Q: The target is a DUF1367 family protein from Pseudomonadota.

Target sequence: MQFDLVKHPGGVFALADDIDLPRINRFKTGLTYTAEIKLSRHPIFHQKMFVFFKFCFSYWAAERLGLDCMDEKSQFDRFRKDLTILAGFYEQTMRLDGTIRTEAKSLSFASMEQEEFESCYSAMINAAIKHVFANTKDQSILNRLQAFF

Starting binder sequence: SMTFKEIRDWIISELEKRLKSSKSKKDKKAFEEYIEELKKAKNPNEFNKVIWKAIDTEVPEVSLDTKFLFYFLAQAFFDFLEEEDYLDD

Co-folded model of the target and the binder:
């Protein structure tokens, strides 16, 4: 079982993506676990993806009515997950009533090959162009989106 | 390729230029404190922590153009980190 982690001050490792919380909650609080930790093939990628999401969110939110009354952190988290789904990175499960639940997929960058990374950020950029920037033709925006990666 | 000092100084200079031209008191205060923290960073690790803190938290309400400039400069620094093989190994 593999998780992407970020090292924090004080010798603490935490999940890089809160989408992984259900997977880690299977571990029992108070027990000692042994883990092997490896440097990711793309160690800065989580930071690059996060600043990409912040850019897209700030653009998307700038003209939305009613967002000033909402918790910005929660709104950003929902936005990030929705864009991930729209980029094609999702999992589906069936509810008890037979309807389909679609949730954003946690991406394990530690195991990705270079071509997988390129496909991942290309899909994210394309989803952002289509769904956040309304298929803009503004070359300044298009160039900026590609420069994140 | 740039040294850490070169990219650090460039990022700080661009933020200072924006703040000198800004008419918003909130933009100026928010990024003056941020710039001072960036100036204290002695190495890429410390600089990255300050950048990451600002990205991770809600940056105090600033103009959209200032947010975009910051995200662009952060992206440029992340490219520097990746290019310089800034690994703990």
């Amino acid at each position: 079982m593999q998780f992407d982690l970020v090292k924090h001050p004080g010798g603490v490792f935490a999940l890089a993506d809160d989408i992984d919380l259900p997977r880690i909650n299977r571990f029992k609080t108070g027990l000692t676990y042994t883990a092997e930790i490896k440097l990711s093939r793309h160690p800065i990628f989580h930071q690059k993806m996060f600043v990409f999401f912040k850019f897209c969110f700030s653009y998307w939110a700038a003209e939305r009515l009613g967002l000033d009354c909402m918790d910005e952190k929660s709104q950003f988290d929902r936005f990030r997950k929705d864009l991930t789904i729209l980029a094609g990175f999702y999992e589906q499960t069936m509810r008890l009533d037979g309807t389909i639940r679609t949730e954003a997929k946690s991406l394990s960058f530690a195991s990705m090959e270079q071509e997988e990374f390129e496909s991942c950020y290309s899909a994210m950029i394309n989803a952002a162009i289509k769904h956040v920037f309304a298929n803009t033709k503004d070359q300044s925006i298009l160039n900026r989106l590609q420069a994140f990666f | 390729s740039m040294t850490f000092k070169e990219i650090r100084d460039w990022i700080i200079s661009e933020l200072e230029k924006r703040l000198k031209s800004s008419k918003s008191k909130k933009d100026k205060k928010a990024f003056e404190e941020y710039i001072e923290e960036l100036k204290k960073a002695k190495n890429p690790n410390e600089f990255n922590k300050v950048i990451w803190k600002a990205i991770d938290t809600e940056v105090p309400e600033v103009s959209l153009d200032t947010k975009f400039l910051f995200y662009f400069l952060a992206q440029a620094f992340f490219d520097f980190l990746e290019e310089e093989d800034y690994l703990d190994d």

A: Every structure and binding outcome here is a computer prediction rather than a measurement.

Q: Round 1 makes the binder mutations Asn48→Gly/Leu64→Phe/Leu87→Met. What happens?

A: The set is predicted to be deleterious, so the starting design remains the running best. There, Asn48 hydrogen-bonds to target Gln47, Leu64 rests against target Ser58, and Leu87 meets target Leu39 and Pro43. Glycine cannot supply that side-chain bond, but the variant has no reliable placement, and no single mutation can be blamed.

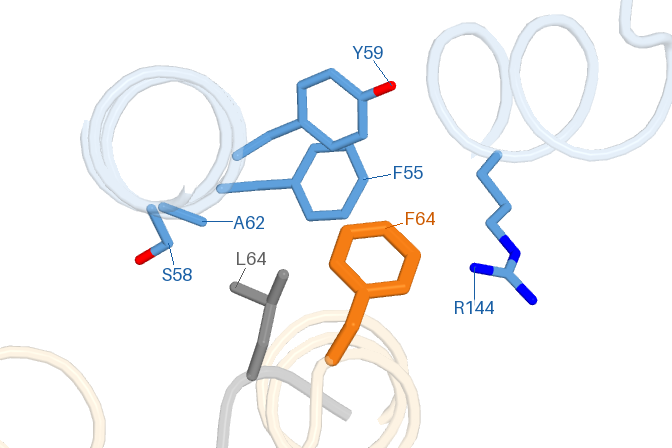
Leu64→Phe near target Phe55, Ser58, Tyr59 and Ala62, with the old side chain gray, the new one orange and target residues blue. Only one of the repeated predictions is pictured each time, with dashes for its possible hydrogen bonds; the text follows the consensus of the predictions, so the two can differ.

Q: Round 2 tries Asn48→Asp/Thr57→Leu/Phe72→Lys.

A: Predicted binding weakens, and the mutations are dropped. Binder Thr57 has no consistent partner, while Phe72 lies against target Arg144, which might repel a lysine. That is only an inference, since the variant cannot be placed with confidence.

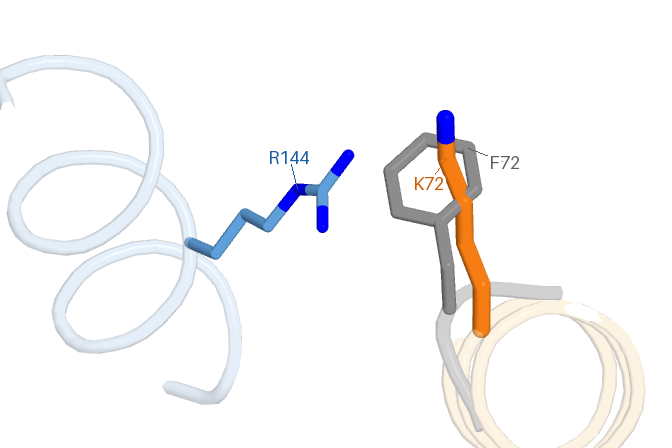
Phe72→Lys beside target Arg144.

Q: What about Glu82→Met in round 3?

A: It is predicted to strengthen binding greatly and gives a new running best. Position 82, on the binder's fourth helix, trades a salt bridge with target Lys48 for contact with target Ile44 and Phe45. Covering those nonpolar side chains is probably worth more than the ion pair. Elsewhere, binder Trp52 gains target His46, and binder Phe72 loses target Arg144.

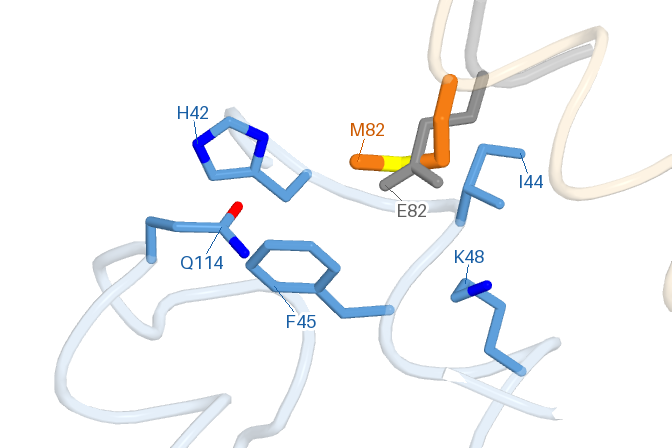
Glu82→Met among target Ile44, Phe45 and Lys48.

Q: Round 4 takes that position on to Met82→Asn.

A: This is predicted to be strongly deleterious, so methionine stays. The binding arrangement becomes uncertain. A short, polar asparagine presumably can neither cover target Ile44 and Phe45 nor restore the salt bridge.

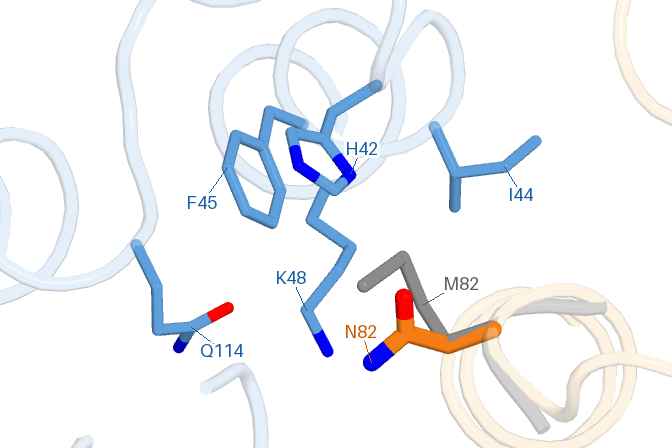
Met82→Asn, overlaid on the earlier pose, near target Ile44, Phe45 and Lys48.

Q: And Leu64→Gln in round 5?

A: It is predicted to weaken binding and is not kept. Like leucine, glutamine at this end of the fourth helix touches target Ser58 and Ala62, and it adds a hydrogen bond to the Ser58 backbone. The bond may not repay the cost of taking an amide out of water.

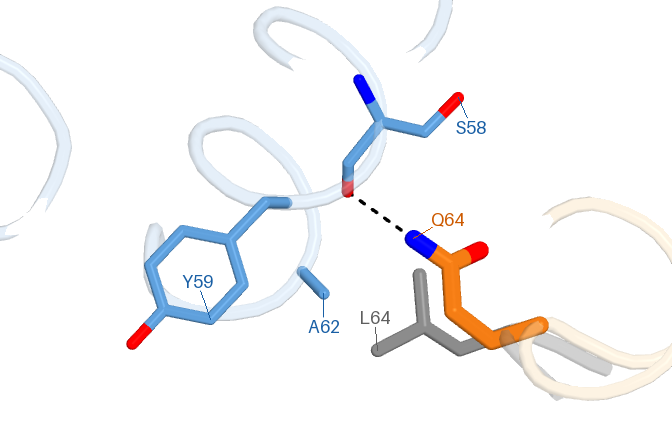
Leu64→Gln beside target Ser58, Tyr59 and Ala62.

Q: Round 6 combines Asn48→Ser/Glu58→Arg/Phe78→Gln.

A: Predicted binding is much weaker, and the running best stands. Arginine would relieve the like-charge pairing of binder Glu58 with target Glu72. However, the set also removes Asn48's amide and Phe78's ring, which lies across target Ile44, Gln47, Lys48 and Val51. No dependable pose emerges to separate these effects.

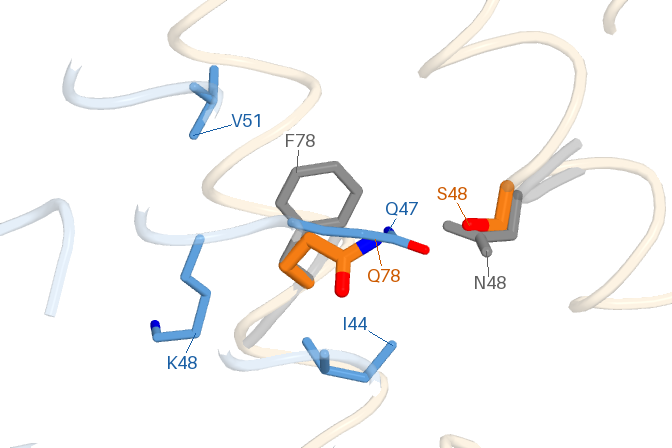
Phe78→Gln and Asn48→Ser, overlaid on the earlier pose, with target Ile44, Gln47, Lys48 and Val51.

Q: How does Leu64→Ile/Tyr71→Phe/Asp85→Pro fare in round 7?

A: It is predicted to be highly deleterious and is discarded. In the running best, Leu64 meets target Ser58 and Ala62, Tyr71 sits against target Val51, Lys54 and Phe55, and loop residue Asp85 only grazes target Ile44. Branching, a lost hydroxyl or a stiffer loop could each matter, but the new contacts are too uncertain to tell.

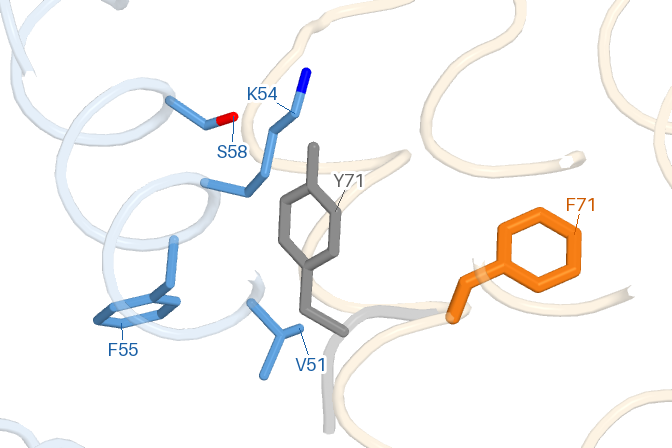
Tyr71→Phe, overlaid on the earlier pose, near target Val51, Lys54 and Phe55.

Q: Round 8 brings Phe68→Ser/Ala74→Gly/Phe78→Leu.

A: These are predicted to weaken binding sharply, and none is kept. All shrink side chains on the fourth helix: Phe68 covers target Phe55, Ser58 and Tyr59, Ala74 brushes target Val51, and Phe78 spans the patch around target Ile44 and Val51. Lost nonpolar surface and a floppier helix are plausible causes, though the variant's position is unresolved.

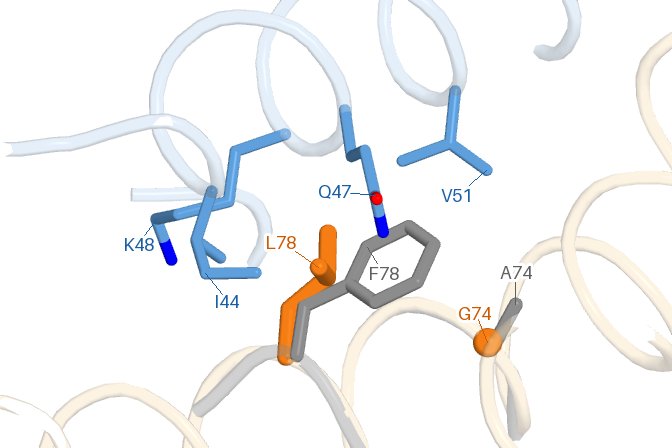
Phe78→Leu and Ala74→Gly, overlaid on the earlier pose, with target Ile44, Gln47, Lys48 and Val51.

Q: What does Phe68→Leu do in round 9?

A: It is predicted to be beneficial and joins the running best. Leucine keeps target Phe55 and exchanges target Ser58 and Tyr59 for Ile141, while binder Leu69 and Phe72 now meet target Arg144. A smaller hydrophobic side chain may let the helix settle closer to that side of the site.

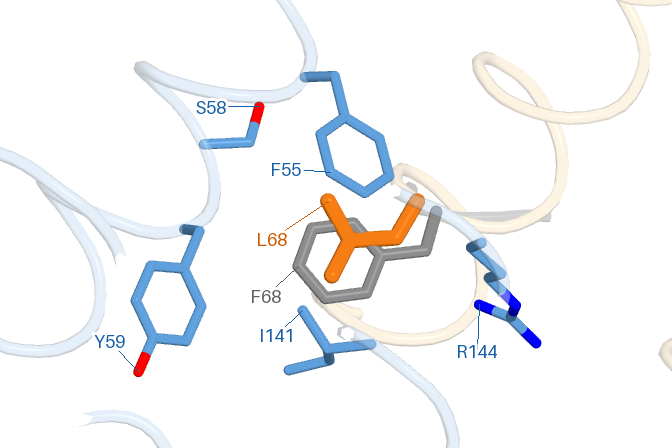
Phe68→Leu among target Phe55, Tyr59, Ile141 and Arg144.

Q: Round 10 tests Glu58→Phe/Tyr71→Phe/Phe72→Met.

A: A large loss of binding is predicted, so the set is dropped. Binder Phe58 finds no lasting partner, Phe71 keeps the tyrosine's neighbors, and Met72 retains target Arg144 while swapping target Ala147 for Phe55 and Phe148. Binder Gln75 and Phe78 also gain contacts. The third helix, though, loses Asn48's bond to target Gln47, Trp52's contact with target His46 and Ile55's with target Val51, which may outweigh the gains.

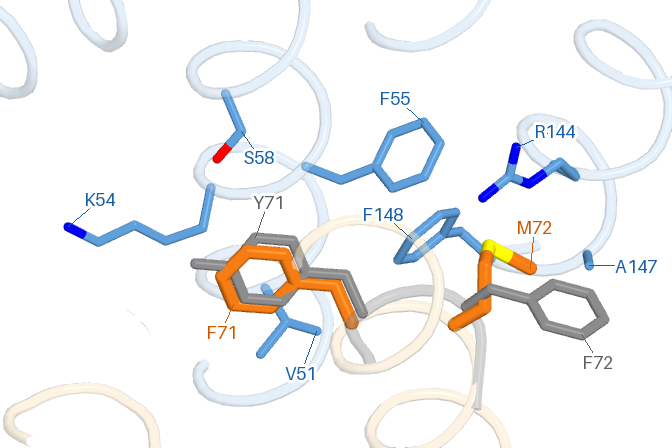
Tyr71→Phe and Phe72→Met near target Val51, Phe55, Arg144 and Phe148.

Q: Round 11 tries Glu58→Asp/Phe72→Ser/Gln75→Trp.

A: Together they are predicted to strengthen binding, and all are carried forward. Binder Trp75 keeps glutamine's contact with target Phe148 and its hydrogen bond to the target Ala147 backbone, and also reaches target Lys48, Val51 and Tyr121. Binder Ser72 leaves target Arg144 and Ala147 for Phe148, perhaps making room for the indole. Binder Asp58 forms a salt bridge with target Lys54, though it remains near target Glu72. The individual contributions cannot be separated.

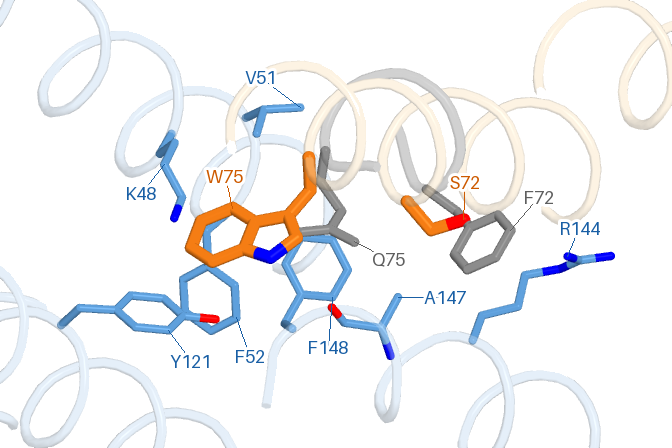
Gln75→Trp and Phe72→Ser with target Lys48, Val51, Tyr121, Ala147 and Phe148.

Q: And Trp52→Thr/Phe78→Gln/Met82→Tyr in round 12?

A: The combination is predicted to be severely deleterious, leaving the running best unchanged. It alters Trp52's cover of target His46, Gln47 and Phe50, Phe78's of target Gln47, Lys48 and Val51, and Met82's of target Ile44, Phe45 and Lys48. Disturbing so much packing probably hurts, but there is no trustworthy pose to confirm it.

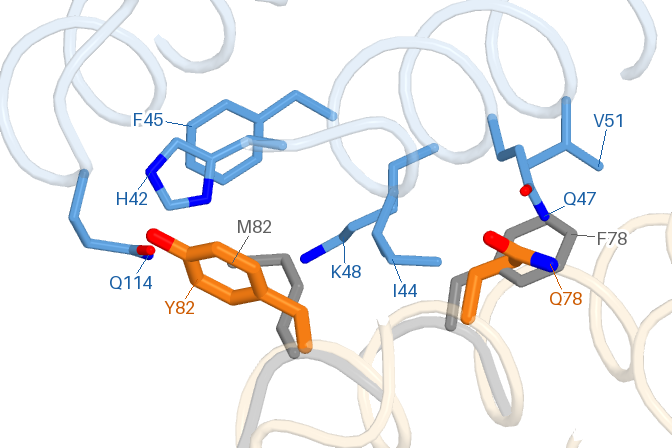
Met82→Tyr and Phe78→Gln, overlaid on the earlier pose, near target Ile44, Phe45, Lys48 and Val51.

Q: Round 13 makes Asn48→Ser alone.

A: It is predicted to weaken binding greatly, so asparagine stays. Serine, likely too short, loses the hydrogen bond to target Gln47. Binder Trp52 also loses target His46, and binder Ser72 loses target Phe148, suggesting that the bond helps position the whole binder. This mutation could account for much of the predicted loss in round 6.

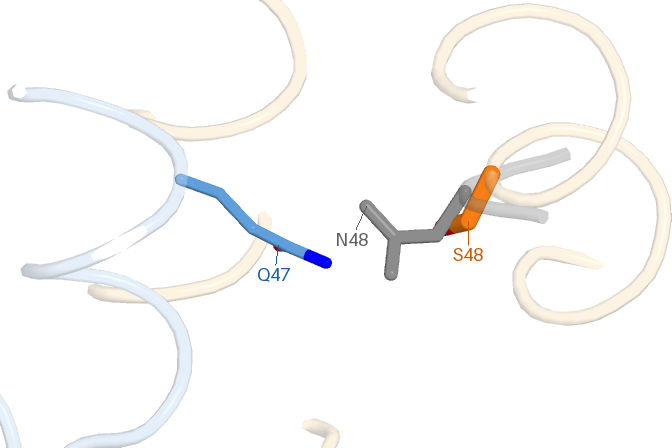
Asn48→Ser beside target Gln47.

Q: What about Glu33→Gln in round 14?

A: It is predicted to be neutral and is not adopted. Neither side chain, on the binder's second helix, consistently touches the target, so the charge probably matters little.

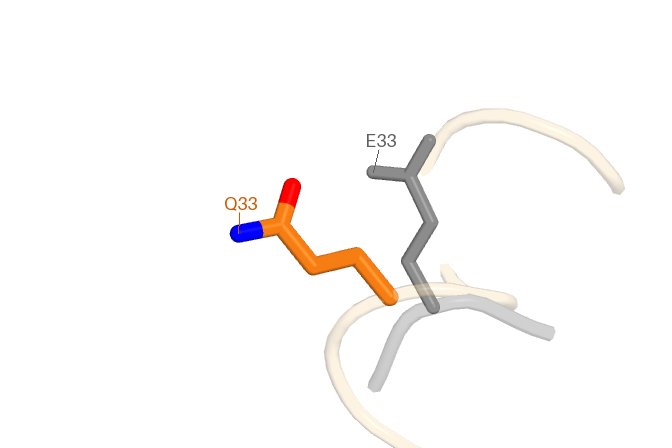
Glu33→Gln, with no target residue close enough to be drawn.

Q: Round 15 tries Asp79→Phe.

A: Binding is predicted to be far weaker, and the mutation is dropped. The salt bridge to target Lys48 gives way to a glancing touch. Binder Trp75 still meets target Ala147 but loses its hydrogen bond there, and binder Phe78's added contact with target Ile44 apparently cannot compensate. Position 79 seems to need a polar partner for the lysine.

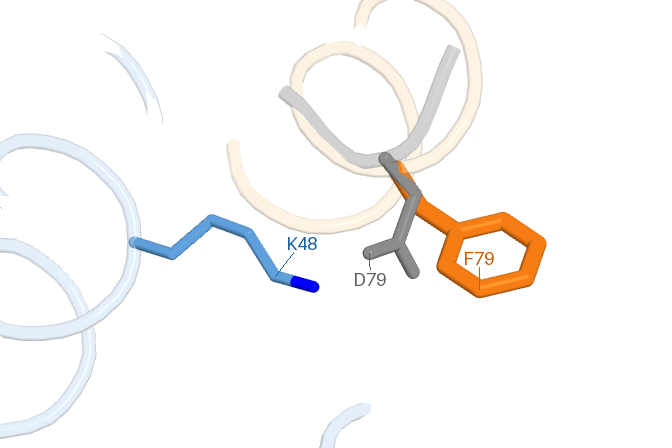
Asp79→Phe beside target Lys48.

Q: Round 16 combines Trp52→Met/Asp79→Asn/Asp89→Asn.

A: The set is predicted to be beneficial and becomes the running best. Binder Met52 holds target Gln47 and Phe50 but releases His46. Binder Asn79 replaces the salt bridge with a hydrogen bond to target Lys48, and Asn89, unlike the aspartate, just reaches target Pro43. Binder Ile55 gains target Lys54, Asp58 touches target Glu72, and Ser72 loses target Phe148. These shifts do not clearly explain the gain or single out a mutation.

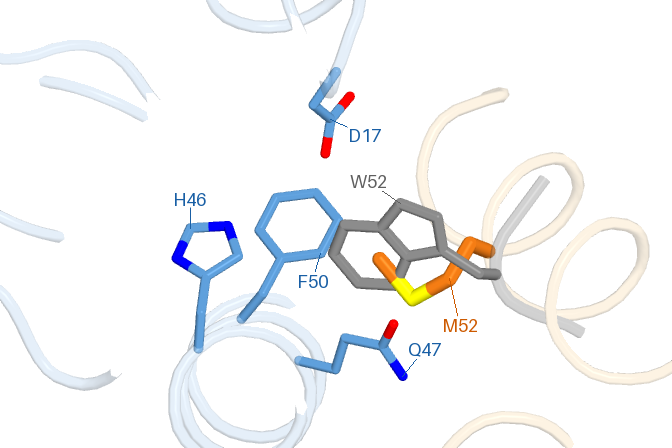
Trp52→Met near target His46, Gln47 and Phe50.

Q: Which design is best overall?

A: The round 16 design, carrying Trp52→Met/Glu58→Asp/Phe68→Leu/Phe72→Ser/Gln75→Trp/Asp79→Asn/Glu82→Met/Asp89→Asn. Its interface is modelled with confidence, and it is predicted to bind far better than the start.

Final binder sequence: SMTFKEIRDWIISELEKRLKSSKSKKDKKAFEEYIEELKKAKNPNEFNKVIMKAIDTDVPEVSLDTKLLFYSLAWAFFNFLMEEDYLDN

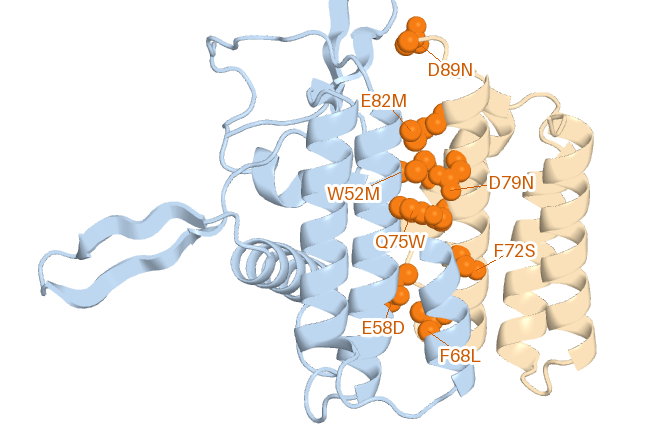
The final complex, with the target pale blue, the binder pale orange and side chains that differ from the start as orange spheres.

Q: What does this target want from a binder?

A: The predictions favor a largely hydrophobic face on the binder's fourth helix. Single mutations support Met82 against target Ile44 and Phe45, Leu68 against target Phe55 and Ile141, and Leu64 beside target Ser58 and Ala62. Between them, aromatic Tyr71, Trp75 and Phe78 surround target Val51, while Met52 and Ile55 on the third helix cover target Phe50, although none of these was varied alone.

They also favor well-placed polar groups: binder Asn48 for target Gln47, and asparagine or aspartate at binder position 79 for target Lys48. They disfavor shortening Asn48, a phenylalanine at 79, and polar replacements at 64 or 82, even when these offer a hydrogen bond or salt bridge.